The target was a gas vesicle protein from Pseudomonadota, or possibly one domain of it. Its site combined a helical face, bearing aliphatic side chains alongside aspartates and a tyrosine, with neighbouring strands and loops. The binder was a nanobody (VHH), numbered here sequentially along the chain rather than by an antibody convention. All structures and outcomes were predicted, not measured, and real binding may differ.

Target sequence: MIVPNKVTSLDDSVIGKICHLIVEDVEEIAVSELLDLRLKKFVDIGEFILALDVLYSLGRIELDVKRELVRYVD

Starting nanobody: QLQLVESGGGLVQAGGSLRLSCTASGSTFLIGWFRQGPGKEREFVAYIGRSGSSTYYADSVKGRFTISRDNAKNTLYLQMNSLKSEDTAVYYCAASPSSYPFRLGVWGKGTRVTVSS

Modelled complex:
Amino acid sequence: MIVPNKVTSLDDSVIGKICHLIVEDVEEIAVSELLDLRLKKFVDIGEFILALDVLYSLGRIELDVKRELVRYVD
Amino acid sequence: QLQLVESGGGLVQAGGSLRLSCTASGSTFLIGWFRQGPGKEREFVAYIGRSGSSTYYADSVKGRFTISRDNAKNTLYLQMNSLKSEDTAVYYCAASPSSYPFRLGVWGKGTRVTVSS
């Protein structure tokens, strides 16, 4: 259980950064292209991937596995 | 279930080179190299996309390390040149299976690299 009075919570850090994965004016984007554009907004690729997992788990993105495309929902 | 096996670690003198391999037992979506040095947190080293054309490196290894993959063999490589004592670590490959594409939930046991002066 994460202690609420500490800023070391991974969930809290990632929540503040997930907006960086929303690329405006596109319906879909390749995972590799998104990495190129936004990786530097994150501490490392692990944090980047965790942010994607959060969006995916929330249903805010879908994945076309064969084409390796992220599709934004809404 | 997806399994990852690393190999190629060993003892090498500073300035030397090593090539690490990671063989996957099945298809992966995300795959890359991570490392954990003595008394340090695990850190990202390098990532390569499925096509092999998109590569990303931690700043500490840019220009010295090269990631590549052979999709026919389900094998990921890390060529490490100009090794420094700070590169001493256990090196892990990590991957996501297709069923959980953004979860790096599959990790190898690691291969130890020691760089001596």

In the starting model, binder Leu30 and Leu104 lay against target Ile49, while binder Phe44 and Tyr47 met Ile45. Binder Phe29, Pro101 and Phe102 gathered around target Leu63. Binder Tyr56 hydrogen-bonded to target Asp36, and binder Arg50 and Arg103 formed salt bridges with Glu68 and Asp53, respectively. Each candidate was made from, and compared with, the best design so far, termed the parent.

## Candidate 1: S98E

Binder Ser98, which had no stable contact with the target, was mutated to glutamate. The modelled interaction got stronger, and S98E was carried forward. Glu98 reached target Val65, suggesting that its longer side chain supplied useful packing. At target Glu68, the salt bridge from binder Arg50 gave way to backbone hydrogen bonds from binder Arg50 and Ser51, which may also have contributed.

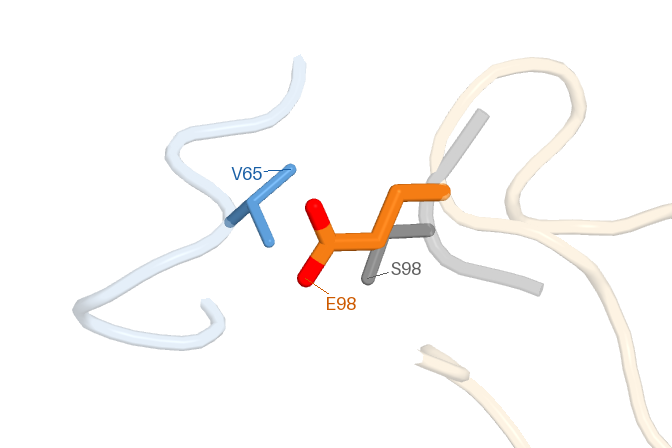
S98E beside target Val65, with the old side chain in gray, the new one in orange and the target in blue. Each close-up shows one of several predicted models, with close polar atoms joined by dashes; the text follows the consensus of the predictions, so the two can differ.

## Candidate 2: F102N

Binder Phe102 rested against target Leu52, Asp53, Tyr56 and Leu63. Replacing it with asparagine was predicted to be strongly deleterious, and the parent was retained. The nanobody could no longer be placed reliably, probably because a small polar amide was a poor cover for this largely hydrophobic patch.

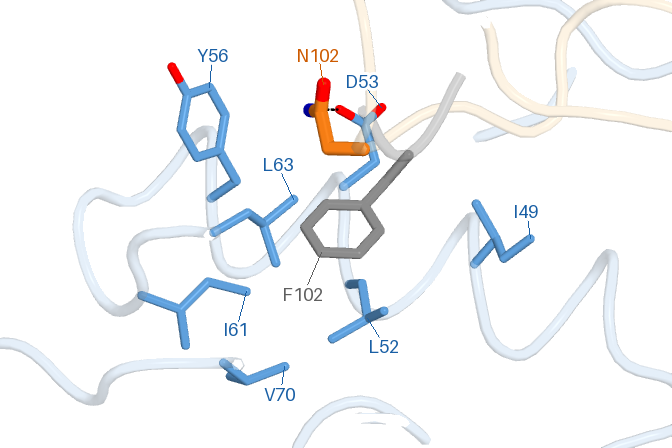
F102N among target residues including Leu52, Asp53, Tyr56 and Leu63.

## Candidate 3: L30M

L30M exchanged the binder leucine lying on target Ile49 for methionine. The mutation was predicted to be neutral and was not adopted. Met30 also lay on Ile49, so a flexible hydrophobic side chain of similar size apparently did the same job.

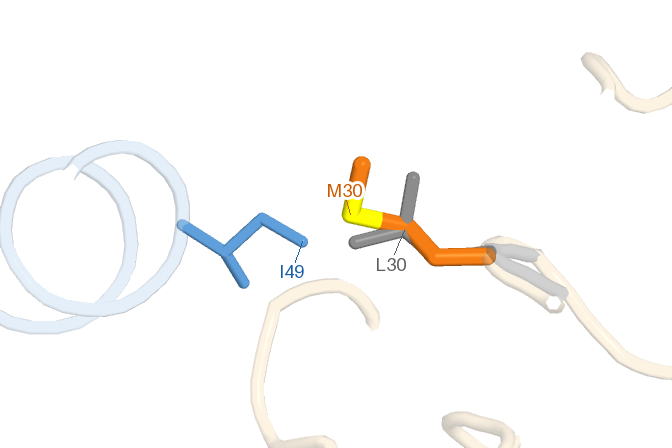
L30M next to target Ile49.

## Candidate 4: L30Y

The same binder leucine, still in contact with target Ile49, was changed to tyrosine. This candidate came out far behind in the prediction and was discarded. No dependable binding arrangement emerged, leaving the cause uncertain. The ring may have fitted poorly in this parent, or its hydroxyl may have been buried without a partner.

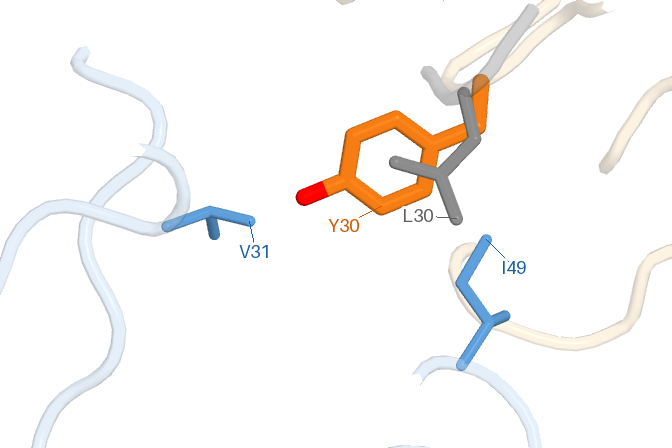
L30Y with target Val31 and Ile49.

## Candidate 5: P101Y

P101Y put tyrosine in place of the binder proline that touched target Tyr56 and Leu63. The modelled interaction became much weaker, so proline stayed. The complex was too uncertain for new contacts to be assigned. Proline restricts the backbone, and its replacement may have disturbed the loop carrying binder Phe102, although the bulk of tyrosine could equally have been responsible.

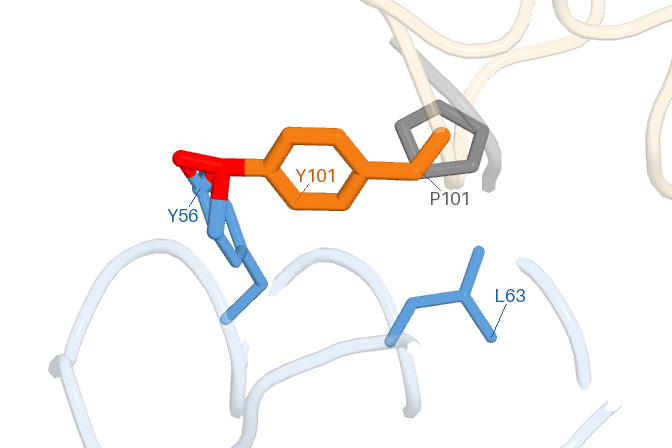
P101Y beside target Tyr56 and Leu63.

## Candidate 6: G49S

Binder Gly49, which only grazed target Glu68, became serine. G49S was predicted to be beneficial and entered the parent. Ser49 made no persistent contact with the target, so the contacts did not explain the gain. One possibility is that serine steadied the nanobody's own backbone.

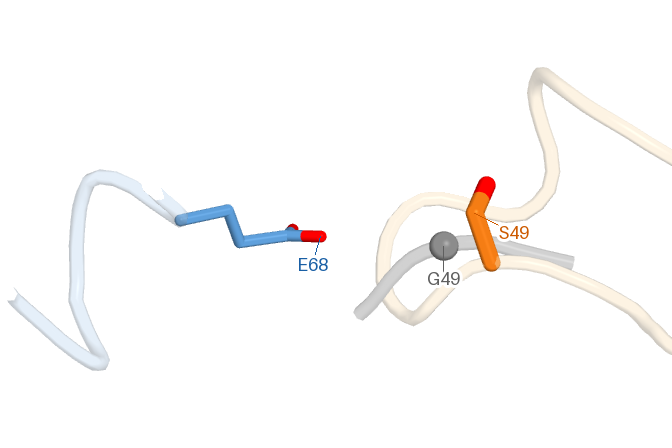
G49S near target Glu68.

## Candidate 7: S54T/L104G

S54T/L104G altered two binder residues with only marginal contacts in the parent, Ser54 with target Ser32 and Leu104 with target Ile49. The pair fell far behind in the prediction, and neither was kept. The model gave no trustworthy placement of the binder. Glycine may have removed hydrophobic support and loosened the loop, but its effect could not be separated from that of the threonine.

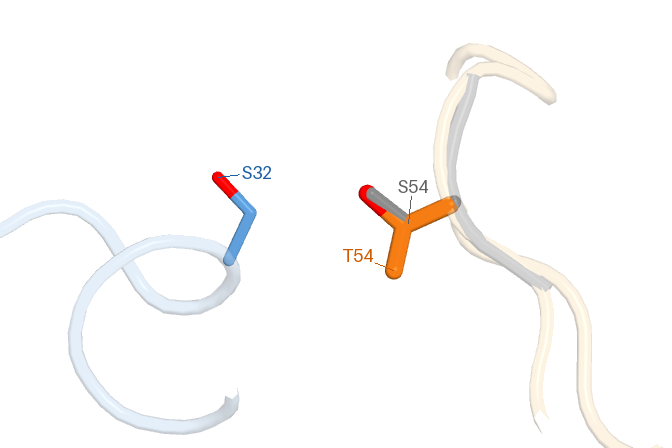
S54T near target Ser32, with the variant laid onto the parent's pose.

## Candidate 8: L30F/F102L

In L30F/F102L, binder Leu30, on target Ile49, traded residue types with binder Phe102, on target Leu52, Asp53, Tyr56 and Leu63. The modelled interaction strengthened, making this candidate the parent.

Phe30 kept Ile49 and extended to target Val31, while Leu102 retained the partners of the ring it replaced. Elsewhere, binder Phe44 gained target Asp44, binder Pro101 exchanged target Tyr56 for Val65, and binder Arg103 lost its packing against Asp53. Broader hydrophobic coverage by Phe30 was a plausible cause, though this candidate isolated neither mutation. The contrast with L30Y hinted that the hydroxyl had been the difficulty there, with the caveat that the surrounding sequence also differed.

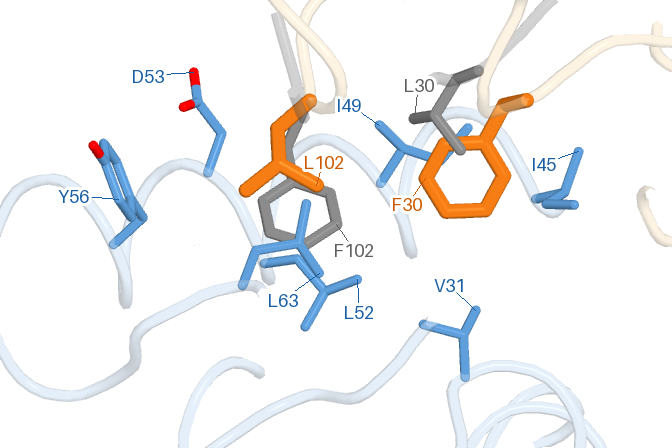
L30F/F102L with target residues including Val31, Ile49, Leu52, Tyr56 and Leu63.

## Candidate 9: Y100R/L104F/G105W

Of the binder residues changed in Y100R/L104F/G105W, only Leu104 had a consistent partner, target Ile49. The combination was predicted to be highly deleterious and was dropped. Neither Arg100 nor Phe104 engaged the target steadily, and Trp105 took over the contact with Ile49. Accommodating adjacent large rings may have distorted the loop, although Y100R could also have played a part.

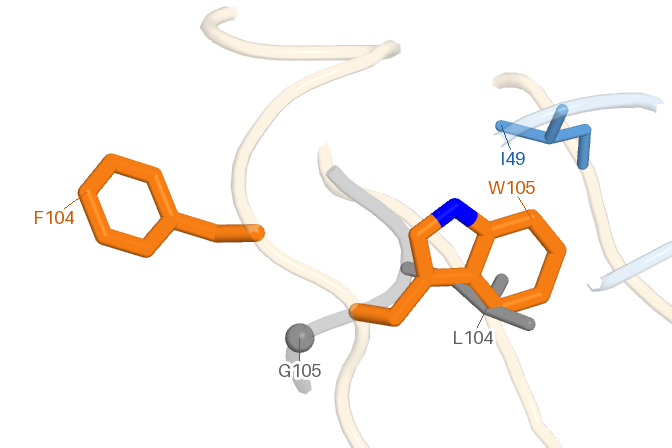
L104F/G105W beside target Ile49.

## Candidate 10: F30I

Binder Phe30, which spanned target Val31 and Ile49, was mutated to isoleucine. The modelled interaction weakened sharply, and the parent stood. Ile30 held on to Ile49 but lost Val31. Hydrophobicity alone therefore seemed insufficient, with the shorter, β-branched side chain lacking the reach of the phenyl ring.

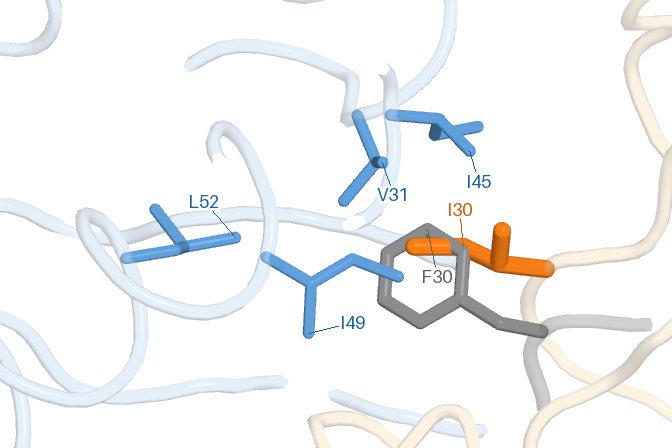
F30I among target Val31, Ile45, Ile49 and Leu52.

## Candidate 11: F30L/R103D/L104F

F30L/R103D/L104F changed binder Phe30, on target Val31 and Ile49, binder Arg103, then only brushing Asp53, and binder Leu104, on Ile49. In the prediction the candidate came out far behind, and it was set aside.

Leu30 reached only Ile49, Asp103 had no lasting contact, and Phe104 scarcely met Ile49. Binder Phe29 also lost target Leu63, although binder Arg50 gained a backbone hydrogen bond to Glu68. Reduced hydrophobic packing and repulsion between binder Asp103 and target Asp53 were both plausible costs.

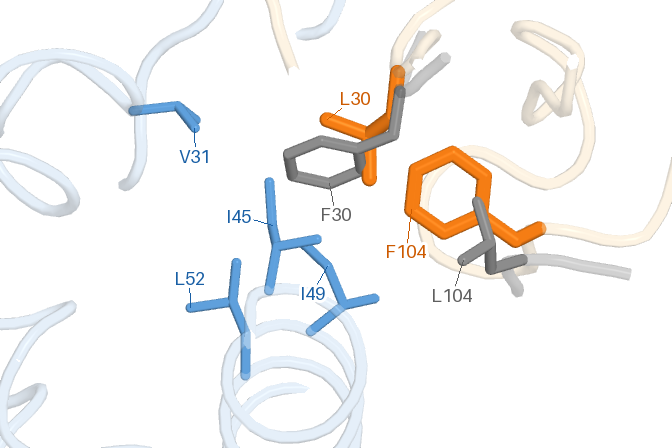
F30L/L104F with target Val31, Ile45, Ile49 and Leu52.

## Candidate 12: R50V/Y56R/L102Y

R50V/Y56R/L102Y involved several parts of the interface. Binder Arg50 had formed a salt bridge with target Glu68 and a hydrogen bond to the Val65 backbone. Binder Tyr56 had lain against target Leu35, Asp36 and Leu39, hydrogen-bonding to Asp36 and the Ser32 backbone. Binder Leu102 had covered target Leu52, Asp53, Tyr56 and Leu63. Together the mutations were predicted to be beneficial, and all were carried forward.

Val50 kept only packing against Glu68. Arg56 formed a salt bridge with Asp36 while preserving the Ser32 bond and the Leu39 contact. Tyr102 gave up Leu52, added target Glu62 and hydrogen-bonded to the Leu63 backbone. Binder Phe30 now reached Leu52, and binder Tyr100 leaned on Asp53 and hydrogen-bonded to it. The new polar pairings with this acidic surface may have outweighed those lost, but no single mutation could be credited.

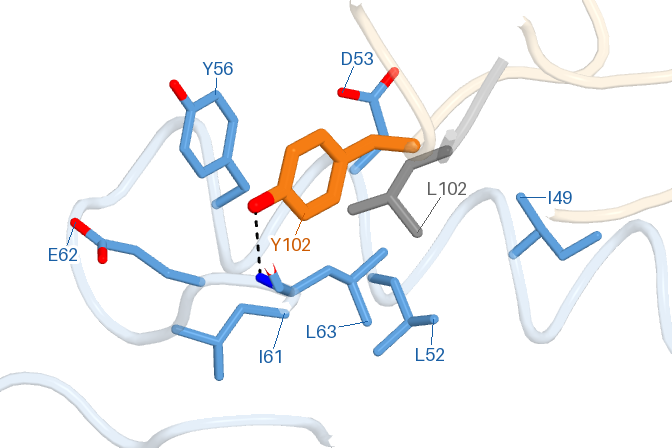
L102Y among target residues including Leu52, Asp53, Tyr56, Glu62 and Leu63.

## Candidate 13: Y47R

Arginine replaced binder Tyr47, whose side chain sat against target Leu35 and Ile45. Y47R made the modelled interaction far weaker and was rejected. With no reliable complex to inspect, the likeliest explanation was that a flexible, charged side chain could not stand in for a ring on this aliphatic surface.

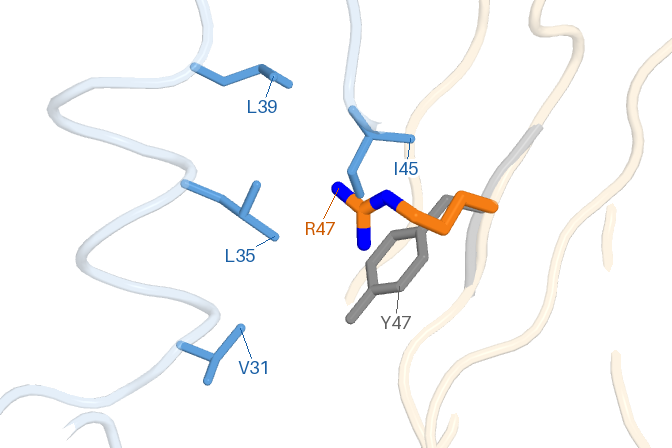
Y47R with target Val31, Leu35, Leu39 and Ile45, the variant being laid onto the parent's pose.

## Candidate 14: F29W/Y47I

F29W/Y47I enlarged binder Phe29, which contacted target Val31, Leu63, Val65 and Glu68, and shortened binder Tyr47, on Leu35 and Ile45. The pair was predicted to be severely deleterious, leaving the parent unchanged.

Trp29 lost Glu68 and Ile47 lost Leu35. Binder Phe30, Val50 and Glu98 also ceased to pack against target Leu52, Glu68 and Val65, respectively. New hydrogen bonds from binder Ser49, Ser51 and Ser53 to Glu68 apparently did not compensate. Either mutation might have shifted the fit.

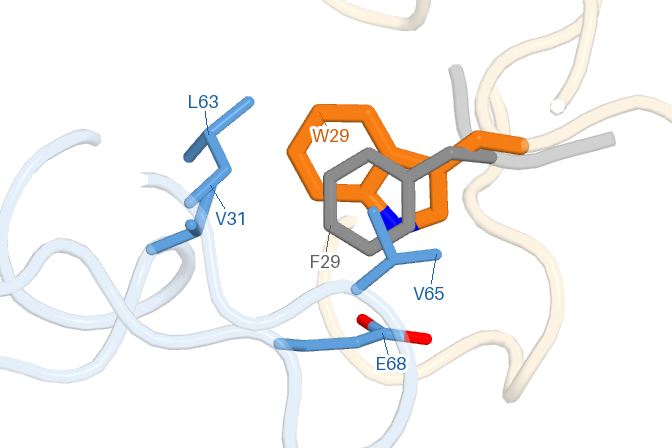
F29W beside target Val31, Leu63, Val65 and Glu68.

## Candidate 15: F29V/S49H/V50Y

F29V/S49H/V50Y altered binder Phe29, on target Val31, Leu63, Val65 and Glu68, together with binder Ser49 and Val50, which respectively skimmed and pressed against Glu68. The candidate came out behind in the prediction and was not retained.

Val29 kept only Val65, His49 met target Ser32 and Leu35, and Tyr50 hardly reached Glu68. Among other rearrangements, binder Arg56 lost its bonds to Ser32 and Asp36 and found the target Phe42 backbone, while binder Ser54 bonded to Asp36. The smaller footprint at position 29 and the lost salt bridge may have cost more than the new contacts returned.

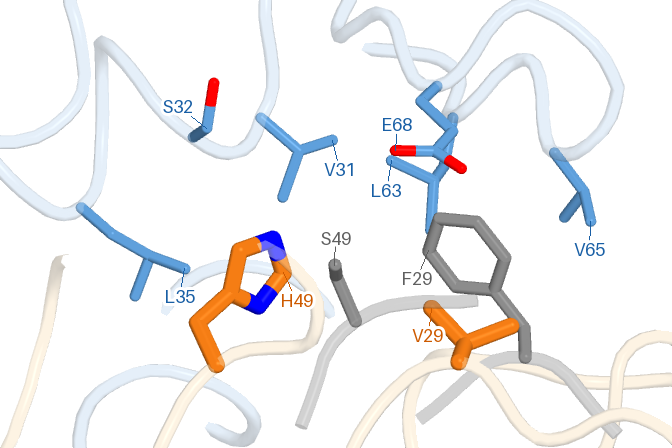
F29V/S49H with target Val31, Ser32, Leu35, Leu63, Val65 and Glu68.

## Candidate 16: F29L

Binder Phe29 alone was mutated to leucine, removing the ring from target Val31, Leu63, Val65 and Glu68. The modelled interaction got weaker, so phenylalanine remained. Leu29 preserved every partner except Leu63, suggesting that the ring filled this space better. Binder Arg56 also lost its hydrogen bond to Ser32, while binder Ser54 and Tyr102 gained contacts with target Asp36 and Leu52, respectively.

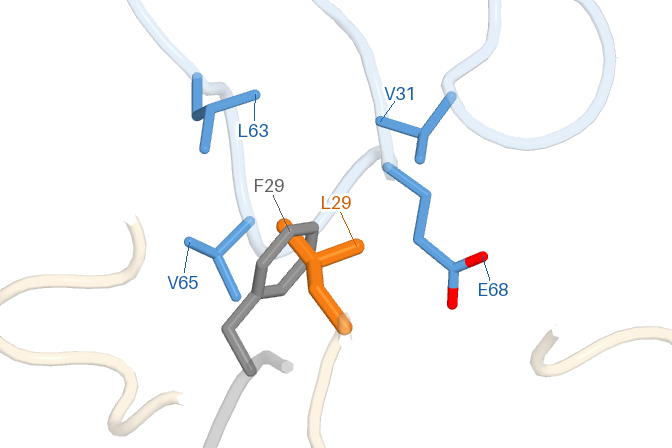
F29L against target Val31, Leu63, Val65 and Glu68.

## The resulting design and the preferences of the site

Candidate 12 was the best overall. It carried L30F/G49S/R50V/Y56R/S98E/F102Y relative to the starting nanobody, came out far ahead of it in the prediction, and had a confidently modelled interface.

Final nanobody: QLQLVESGGGLVQAGGSLRLSCTASGSTFFIGWFRQGPGKEREFVAYISVSGSSTRYADSVKGRFTISRDNAKNTLYLQMNSLKSEDTAVYYCAASPESYPYRLGVWGKGTRVTVSS

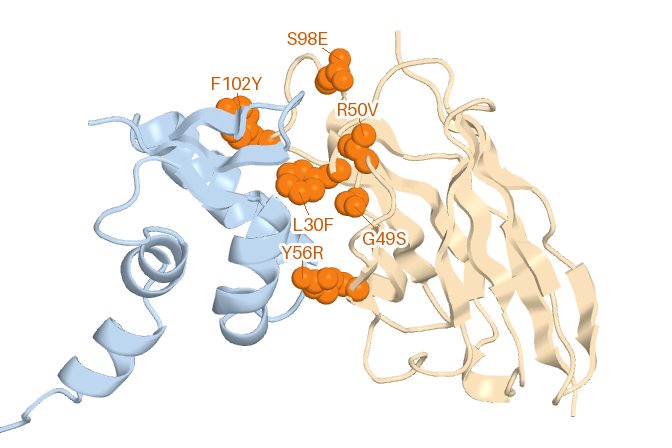
The whole final complex, with the target in pale blue, the binder in pale orange and the side chains that differ from the start as orange spheres.

The predictions favoured a binder that covered the target's aliphatic surface with well-fitted aromatic rings. Single mutations supported binder Phe29 over target Val31, Leu63 and Val65, Phe30 across Val31, Ile49 and Leu52, and Tyr47 on Leu35 and Ile45. They also supported keeping binder Pro101. Position 102 accommodated phenylalanine, leucine or tyrosine, all offering a sizeable nonpolar surface, with tyrosine adding a hydrogen bond to the target backbone.

Around this core, the favoured design paired binder Arg56 with target Asp36, and binder Tyr100 and Arg103 with Asp53, although these contributions were never isolated. Binder Glu98 and Ser49 were each predicted to help, the latter without a steady target contact.

The predictions disfavoured leucine at binder position 29, isoleucine or tyrosine at 30, arginine at 47, tyrosine at 101 and asparagine at 102. Every candidate that replaced binder Leu104, beside target Ile49, also fell far behind, though always with other mutations present. Overall, the modelled site preferred hydrophobic side chains matched in shape to its nonpolar patches, with hydrogen-bond donors and positive charges facing its aspartates.